# Minibinder variants against a pyridoxamine 5'-phosphate oxidase N-terminal domain-containing protein

The target is a pyridoxamine 5'-phosphate oxidase N-terminal domain-containing protein from the Terrabacteria group.

Target sequence: MAKMAEEVIKAIGEYKPALVATADKNGMPNVSLKGSLRLLDDERVVFVNLRSPRTVKNLQENPFISATAFDPATRKGWRVWGKAEIVTSGALFEKFKKEYAERGTINHVIIINVDEALAF

Starting binder sequence: SIKVNVEFDDPEFDPNPEKSLKGWLRGVLIAASLDKSAAEKAIKYLRELKEEVKEKFRPKVDEAIAKAEKMREAFDQ

Modelled complex:
């Protein structure tokens, strides 16, 4: 894991929603648009998985994940690459389950342990 | 050619606040621009979304549908 630069941390707060890219074991890609993606700390981002079954299936096969968001008018934004951790229990999971109870039942909270990040 | 699957998963989306919807629709249109298949999935998703939003927001969703349909057509050029 790597600490994200301050400009990346600020960009993640500014540019939403995020596109999250995963792939199955054969390399077949999937992109999920996530409204929940946010900073967890200076090394990690987090999102919930409510209606993205392919994203979860892919991350169960391999942990590699990339995320991005940008403003198409200015072309400014951010990118992160890392490894996913699927969280299904514990304090963090229960916090998100309660937060999103009116939206549906979440079964997975996904942490991206950031390996590389940039703002552009 | 590789077909990119797309999923739309907005747990922060308040169903009806104008500001949240505008940002979300922009994201859907970015995804729709990836390829023809993504545009088709975005149109299908947006038609379902139209039935879930309050009636006063349906014109905004219709605008997004029209844009996604133009993107889909552009891939045939």

All structures here are computed, and whether a swap strengthens binding, weakens it or leaves it alone is likewise predicted rather than measured.

## Mutant 1: I2K

With I2K, in the binder's N-terminal loop, predicted affinity increases. The isoleucine only grazes target P29, and the lysine makes no lasting contact, so a charged side chain may simply suit this peripheral spot better. Farther along the binder, a backbone hydrogen bond with target G35 passes from D9 to D10, and P11 loses contact with target S36 and Y100. These shifts do not clearly explain the gain. The mutant becomes the running best.

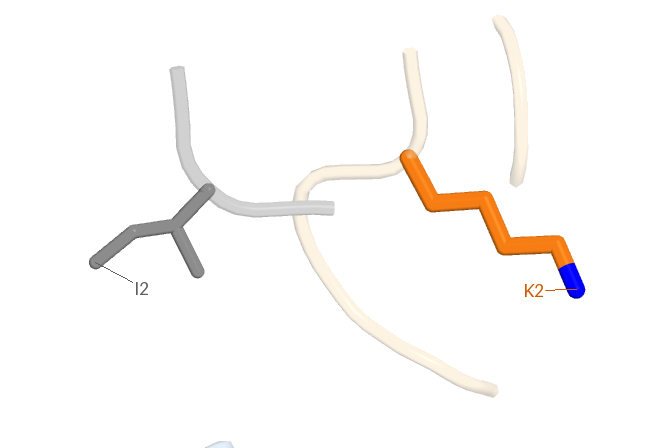
I2K with the old binder laid onto the new pose, the old side chain gray and the new one orange; target residues, blue in close-ups, are too distant to appear. Here and below, any dashes link polar atoms that lie close in one sampled model; some don't hold up in repeat predictions, and the text doesn't count them.

## Mutant 2: E12L and I30L

The binder carrying E12L and I30L is predicted to bind more weakly than the running best. Its loop residue E12 lightly brushes target G35 and R103, while I30, in the first helix, rests against target F70 and P72. The mutant cannot be placed reliably on the target, so its contacts are unknown. Either the lost charge or the altered branching at position 30 could be responsible, and neither swap is kept.

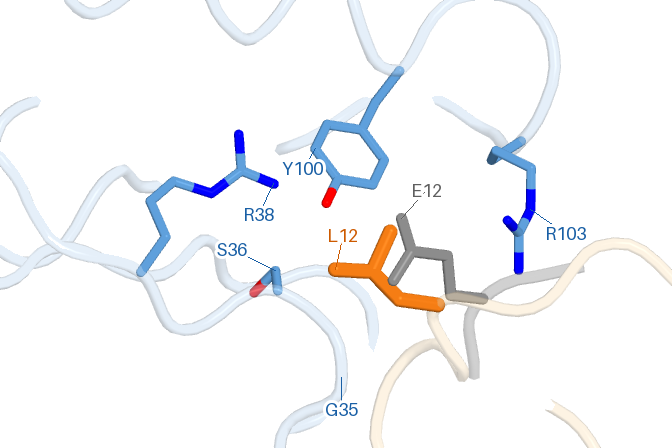
E12L with target G35, S36, R38, Y100 and R103.

## Mutant 3: E7D and A31S

The predicted effect of E7D with A31S is strongly negative. Binder E7 lies in the first strand, pairing its backbone with target V31 and L33 and hydrogen bonding to target N30, T55 and the backbone of R54 and T55. Aspartate keeps the charge but is one carbon shorter, and may not reach this network. Serine meanwhile adds a hydroxyl where binder A31, in the first helix, skims the hydrophobic target L19. No dependable complex emerges, and the two effects cannot be separated.

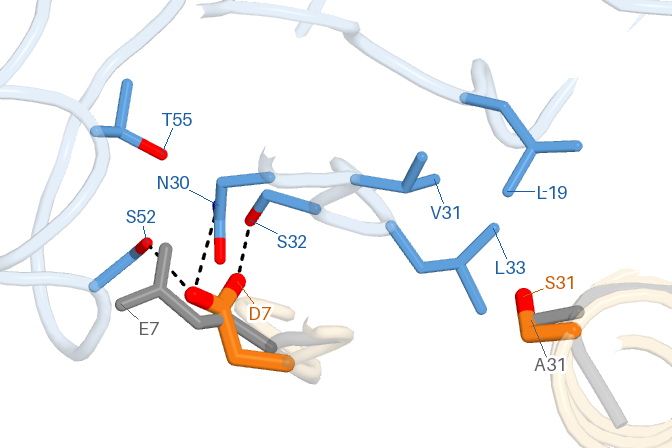
E7D and A31S among target L19, N30, V31, S32, L33, S52 and T55.

## Mutant 4: I30T

Predicted affinity decreases sharply with I30T. Binder I30 offers a nonpolar surface to the rings of target F70 and P72. Threonine is also beta-branched, but it is smaller and polar, so it probably covers this patch poorly. The mutant's position on the target is too uncertain to confirm that, and isoleucine stays.

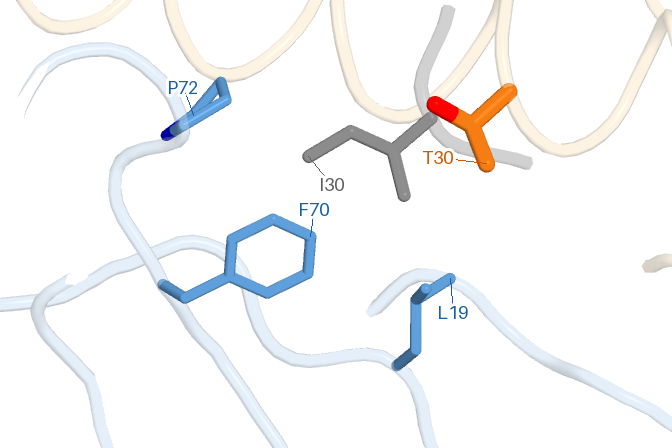
I30T beside target L19, F70 and P72.

## Mutant 5: G27F

The G27F mutant is predicted to bind much more weakly. Binder G27 sits where the first helix passes target P17 and L33, making only faint contact. That might suggest a gap to fill, but the phenylalanine version yields no trustworthy binding mode. A likely reading is that glycine lets the helix approach closely and a large ring does not fit.

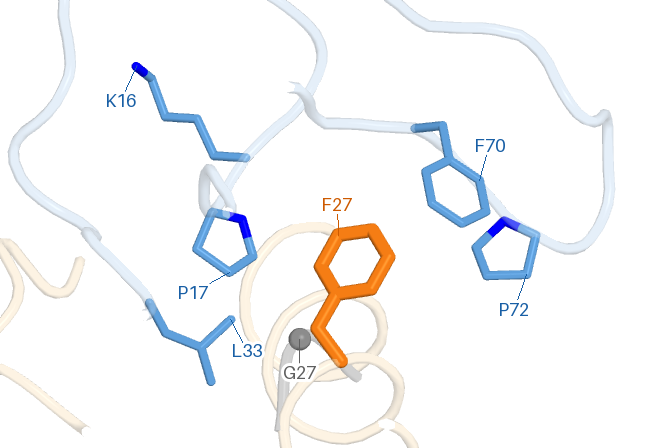
G27F with target K16, P17, L33, F70 and P72.

## Mutant 6: E7Y and D9R

Combining E7Y and D9R has a large negative predicted effect. Binder D9, in the loop after the first strand, forms a salt bridge with target K34 and hydrogen bonds to target S52 and the backbone of L50 and R51. Arginine reverses the charge beside those basic residues, while tyrosine removes the carboxylate from the polar network around binder E7. Either could be costly, though there is no reliable structure to inspect. Both acidic residues stay.

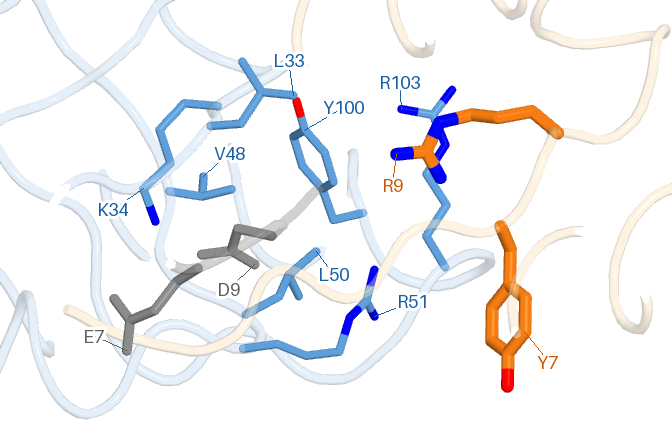
E7Y and D9R laid onto the earlier design's pose, with target L33, K34, V48, L50, R51, Y100 and R103.

## Mutant 7: N5Y and F8S

With N5Y and F8S, both in the binder's first strand, predicted affinity decreases greatly. N5 pairs through its backbone with target P29 and V31 and hydrogen bonds to target N30, and F8 lies against target L33. Tyrosine may be too bulky for the first site, and serine gives up the hydrophobic surface at the second. The mutant's placement is unresolved, and neither swap can be blamed alone.

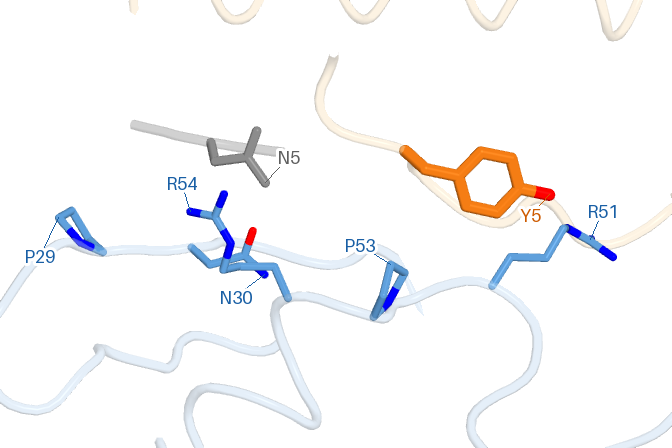
N5Y superimposed on the earlier design's pose, near target P29, N30, R51, P53 and R54.

## Mutant 8: F8V

F8V alone gives a binder predicted to bind far more weakly. Valine is hydrophobic and comfortable in strands, so those properties appear insufficient here. It probably lacks the reach and area that phenylalanine brings to target L33, and the ring may also support the binder's own fold. No credible complex is obtained, and F8 is retained.

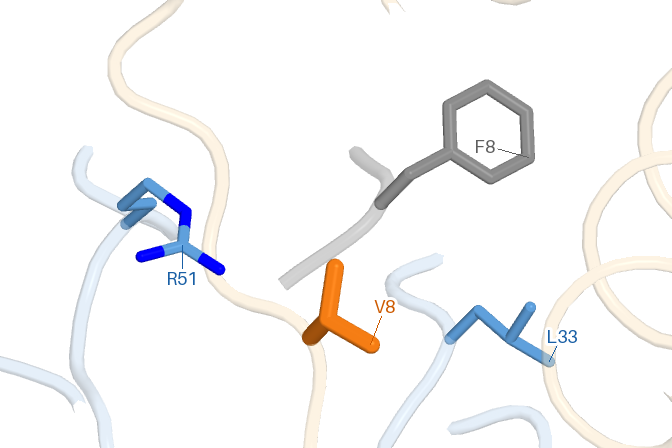
F8V laid onto the earlier design's pose, with target L33 and R51.

## Mutant 9: W24Y

For W24Y, the predicted effect is strongly negative. From the binder's first helix, W24 spreads across target P17, L33 and K34. Tyrosine is still aromatic, but the mutant finds no well-defined position on the target. This suggests that the patch calls for the breadth and shape of tryptophan's fused rings.

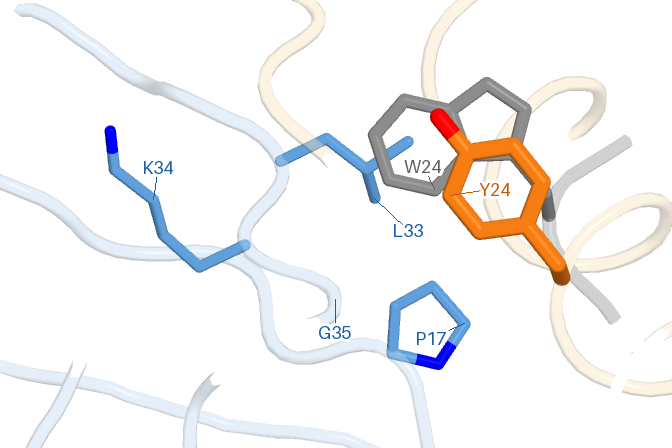
W24Y next to target P17, L33, K34 and G35.

## Mutant 10: V4I and P11L

Predicted affinity decreases when the loop swaps V4I and P11L are made together. Binder V4 nestles against target P29 and V31, whereas P11 has no persistent target contact in the running best. Isoleucine could crowd the first site, or losing proline could loosen the loop that presents binder D9. The modelled complex is too uncertain to decide, and both swaps are dropped.

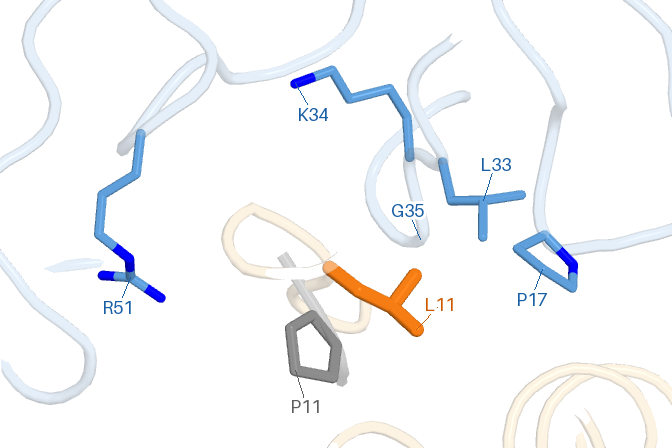
P11L with target P17, L33, K34, G35 and R51.

## Mutant 11: D10P and W24Y

A binder with D10P and W24Y is predicted to bind much more weakly. Its loop residue D10 hydrogen bonds with target G35 and S36, including a backbone pairing with G35. Proline lacks an amide hydrogen and restricts the backbone, which could disturb that arrangement. However, W24Y is already very damaging alone, so this mutant, which has no reliable pose, says little about proline itself.

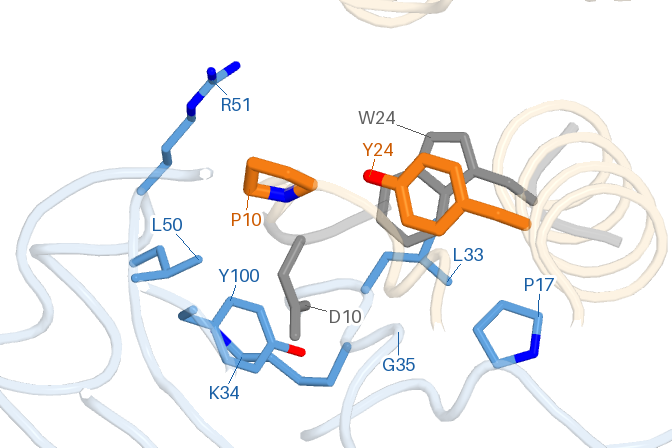
D10P and W24Y among target P17, L33, K34, G35, L50, R51 and Y100.

## Mutant 12: V4Y

V4Y has a negative predicted effect. The binder's compact valine fits against target P29 and V31, just ahead of the paired strand. A long aromatic side chain may be hard to accommodate there, although its contacts cannot be modelled with confidence. The running best still carries only I2K.

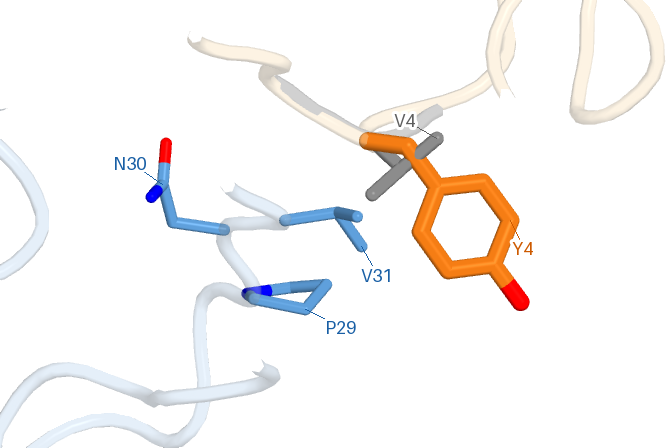
V4Y beside target P29, N30 and V31.

## Mutant 13: A31I and K44E

With A31I and K44E, predicted affinity increases greatly. Where binder A31 only skims target L19, isoleucine engages target L19, V31 and L33, a hydrophobic surface formed by strands. Binder position 44, in the second helix, has no lasting target contact as either lysine or glutamate. Elsewhere, binder E12 gains a hydrogen bond to target Y100, and binder N5 loses its bond to target N30.

Fuller hydrophobic packing at position 31 is the most evident explanation, but the swaps arrive together and the charge reversal may contribute. Both join I2K in the new running best.

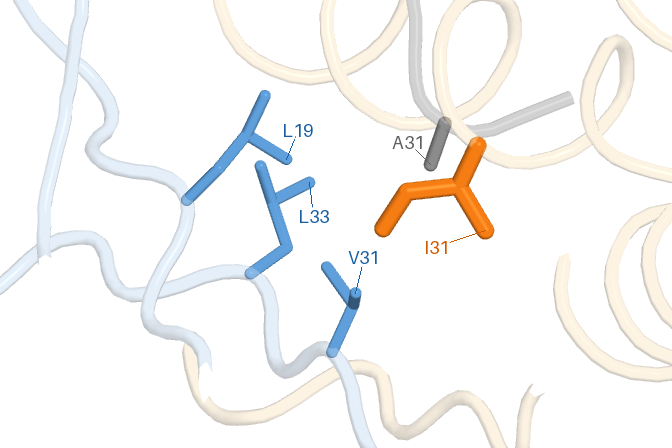
A31I with target L19, V31 and L33.

## Mutant 14: F8R and E52I

The pair F8R and E52I decreases predicted affinity steeply. Arginine puts a charge where binder F8 meets the nonpolar target L33, while binder E52, in the second helix, has no regular partner on the target. The mutant cannot be positioned reliably. The result agrees with the other losses of F8, though an effect of E52I on the binder's helix is not excluded.

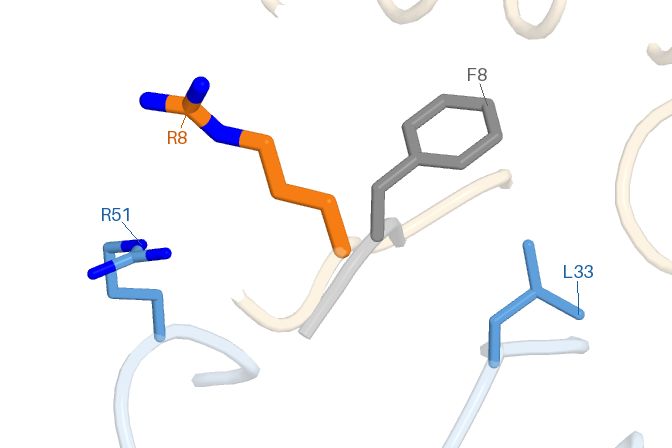
F8R superimposed on the earlier design's pose, with target L33 and R51.

## Mutant 15: G27P

The binder with G27P is predicted to bind far more weakly. Its G27 now just brushes target L33. Proline adds bulk at this close approach and interrupts helical hydrogen bonding, so it may displace neighbours such as binder W24. No convincing complex shows this directly, but both replacements tried here favor keeping glycine.

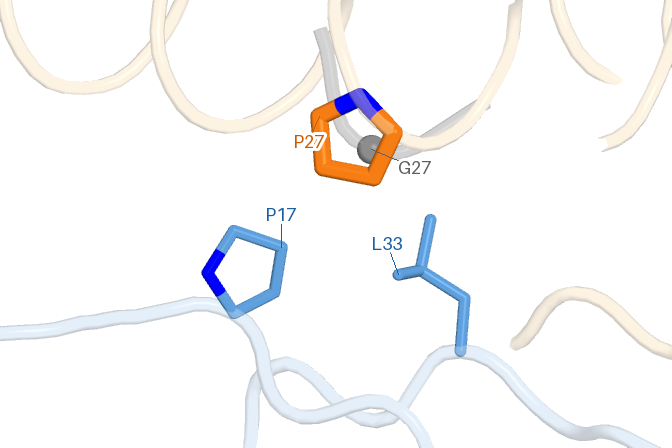
G27P near target P17 and L33.

## Mutant 16: E12D

The predicted effect of E12D is negative. In the running best, binder E12 lies against target G35, S36 and Y100, forms a salt bridge with R38 and hydrogen bonds to Y100, with the like charge of target E99 nearby. Aspartate keeps the salt bridge, the hydrogen bond and the G35 contact, and remains close to E99, but loses the packing against S36 and Y100. The shorter side chain seems to cover less surface, and a new contact between binder W24 and target G35 does not make up for it. Glutamate stays.

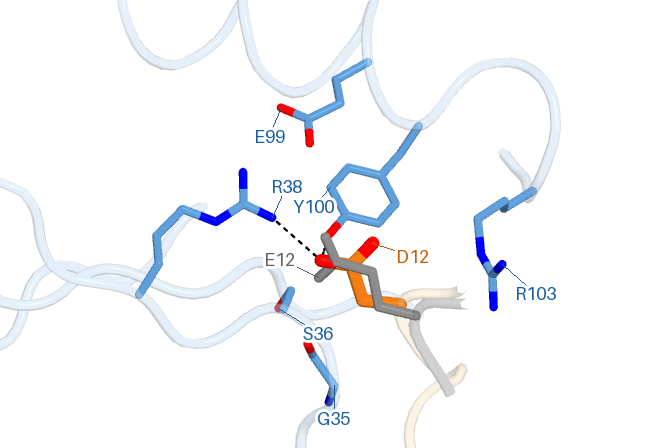
E12D among target G35, S36, R38, E99, Y100 and R103.

## Mutant 17: D10V and I31L

With D10V and I31L, the binder is predicted to bind much more tightly. Its D10 contacts target L50 and forms a salt bridge with target R103. Valine gives up that bridge and settles against target L50 and Y100, while preserving the backbone bond with G35. At binder position 31, leucine keeps target L19 and V31 but no longer reaches L33.

A nonpolar side chain plausibly suits the surface of L50 and Y100 better than a carboxylate, and leucine generally favors helices more than isoleucine does. Neither swap is tested alone, so the gain belongs to the pair. Both enter the running best.

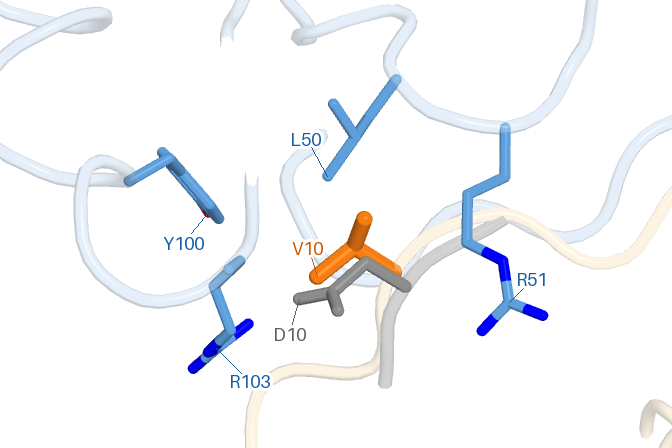
D10V with target L50, R51, Y100 and R103.

## Mutant 18: E12D and W24R

Predicted affinity decreases sharply with E12D and W24R. Binder E12 here touches target G35 and hydrogen bonds to Y100, and binder W24 covers target P17, L33 and K34. Arginine replaces a broad ring with a flexible positive side chain beside that lysine, probably a poor match. E12D was also unfavorable earlier, so both may contribute. The mutant has no dependable pose and is set aside.

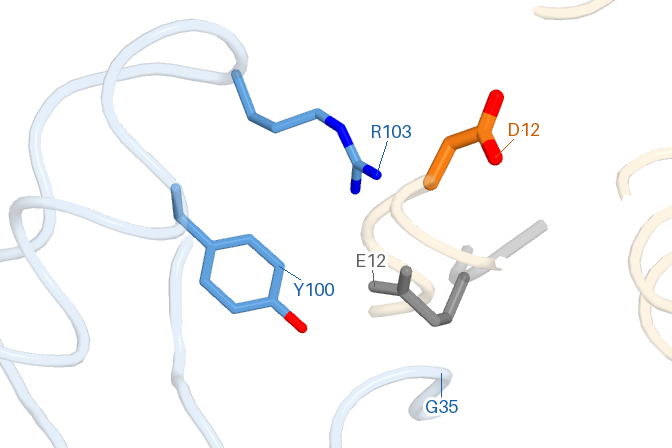
E12D laid onto the earlier design's pose, with target G35, Y100 and R103.

## The overall best design

Mutant 17 is the overall best. It differs from the start by I2K, D10V, A31L and K44E, has a confidently modelled interface, and is predicted to bind far more tightly.

Final binder sequence: SKKVNVEFDVPEFDPNPEKSLKGWLRGVLILASLDKSAAEKAIEYLRELKEEVKEKFRPKVDEAIAKAEKMREAFDQ

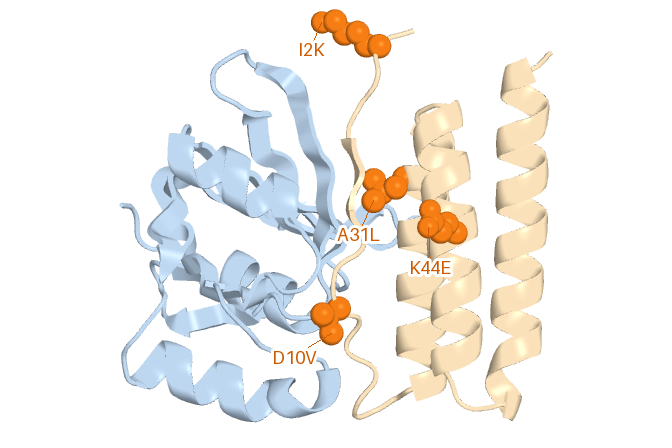
The whole final complex, with the target pale blue, the binder pale orange and the side chains that differ from the start as orange spheres.

## What this target wants from a binder

The predictions favor a binder strand and loop that pair through the backbone with target P29, V31, L33 and G35. Along this stretch, glutamate at binder position 7 reaches target N30 and T55, and aspartate at 9 meets target K34 and S52, although both were changed only alongside other swaps. Phenylalanine is preferred at 8, even without a steady target contact in the final model, and glutamate outperforms aspartate at 12. The best design has valine at 4, against target P29, and at 10, against target L50 and Y100.

On the binder's first helix, the predictions favor tryptophan at 24, glycine at 27 and isoleucine at 30, though the last also lacks a steady contact in the final model. Leucine or isoleucine at 31 covers target L19 and V31. Both large predicted gains include a new aliphatic contact, each with an accompanying swap.

The predictions argue against shrinking or charging the aromatic residues at binder positions 8 and 24, putting bulky rings at 4 or 27, placing proline at 27, making 30 polar, or disturbing the acidic residues at 7 and 9.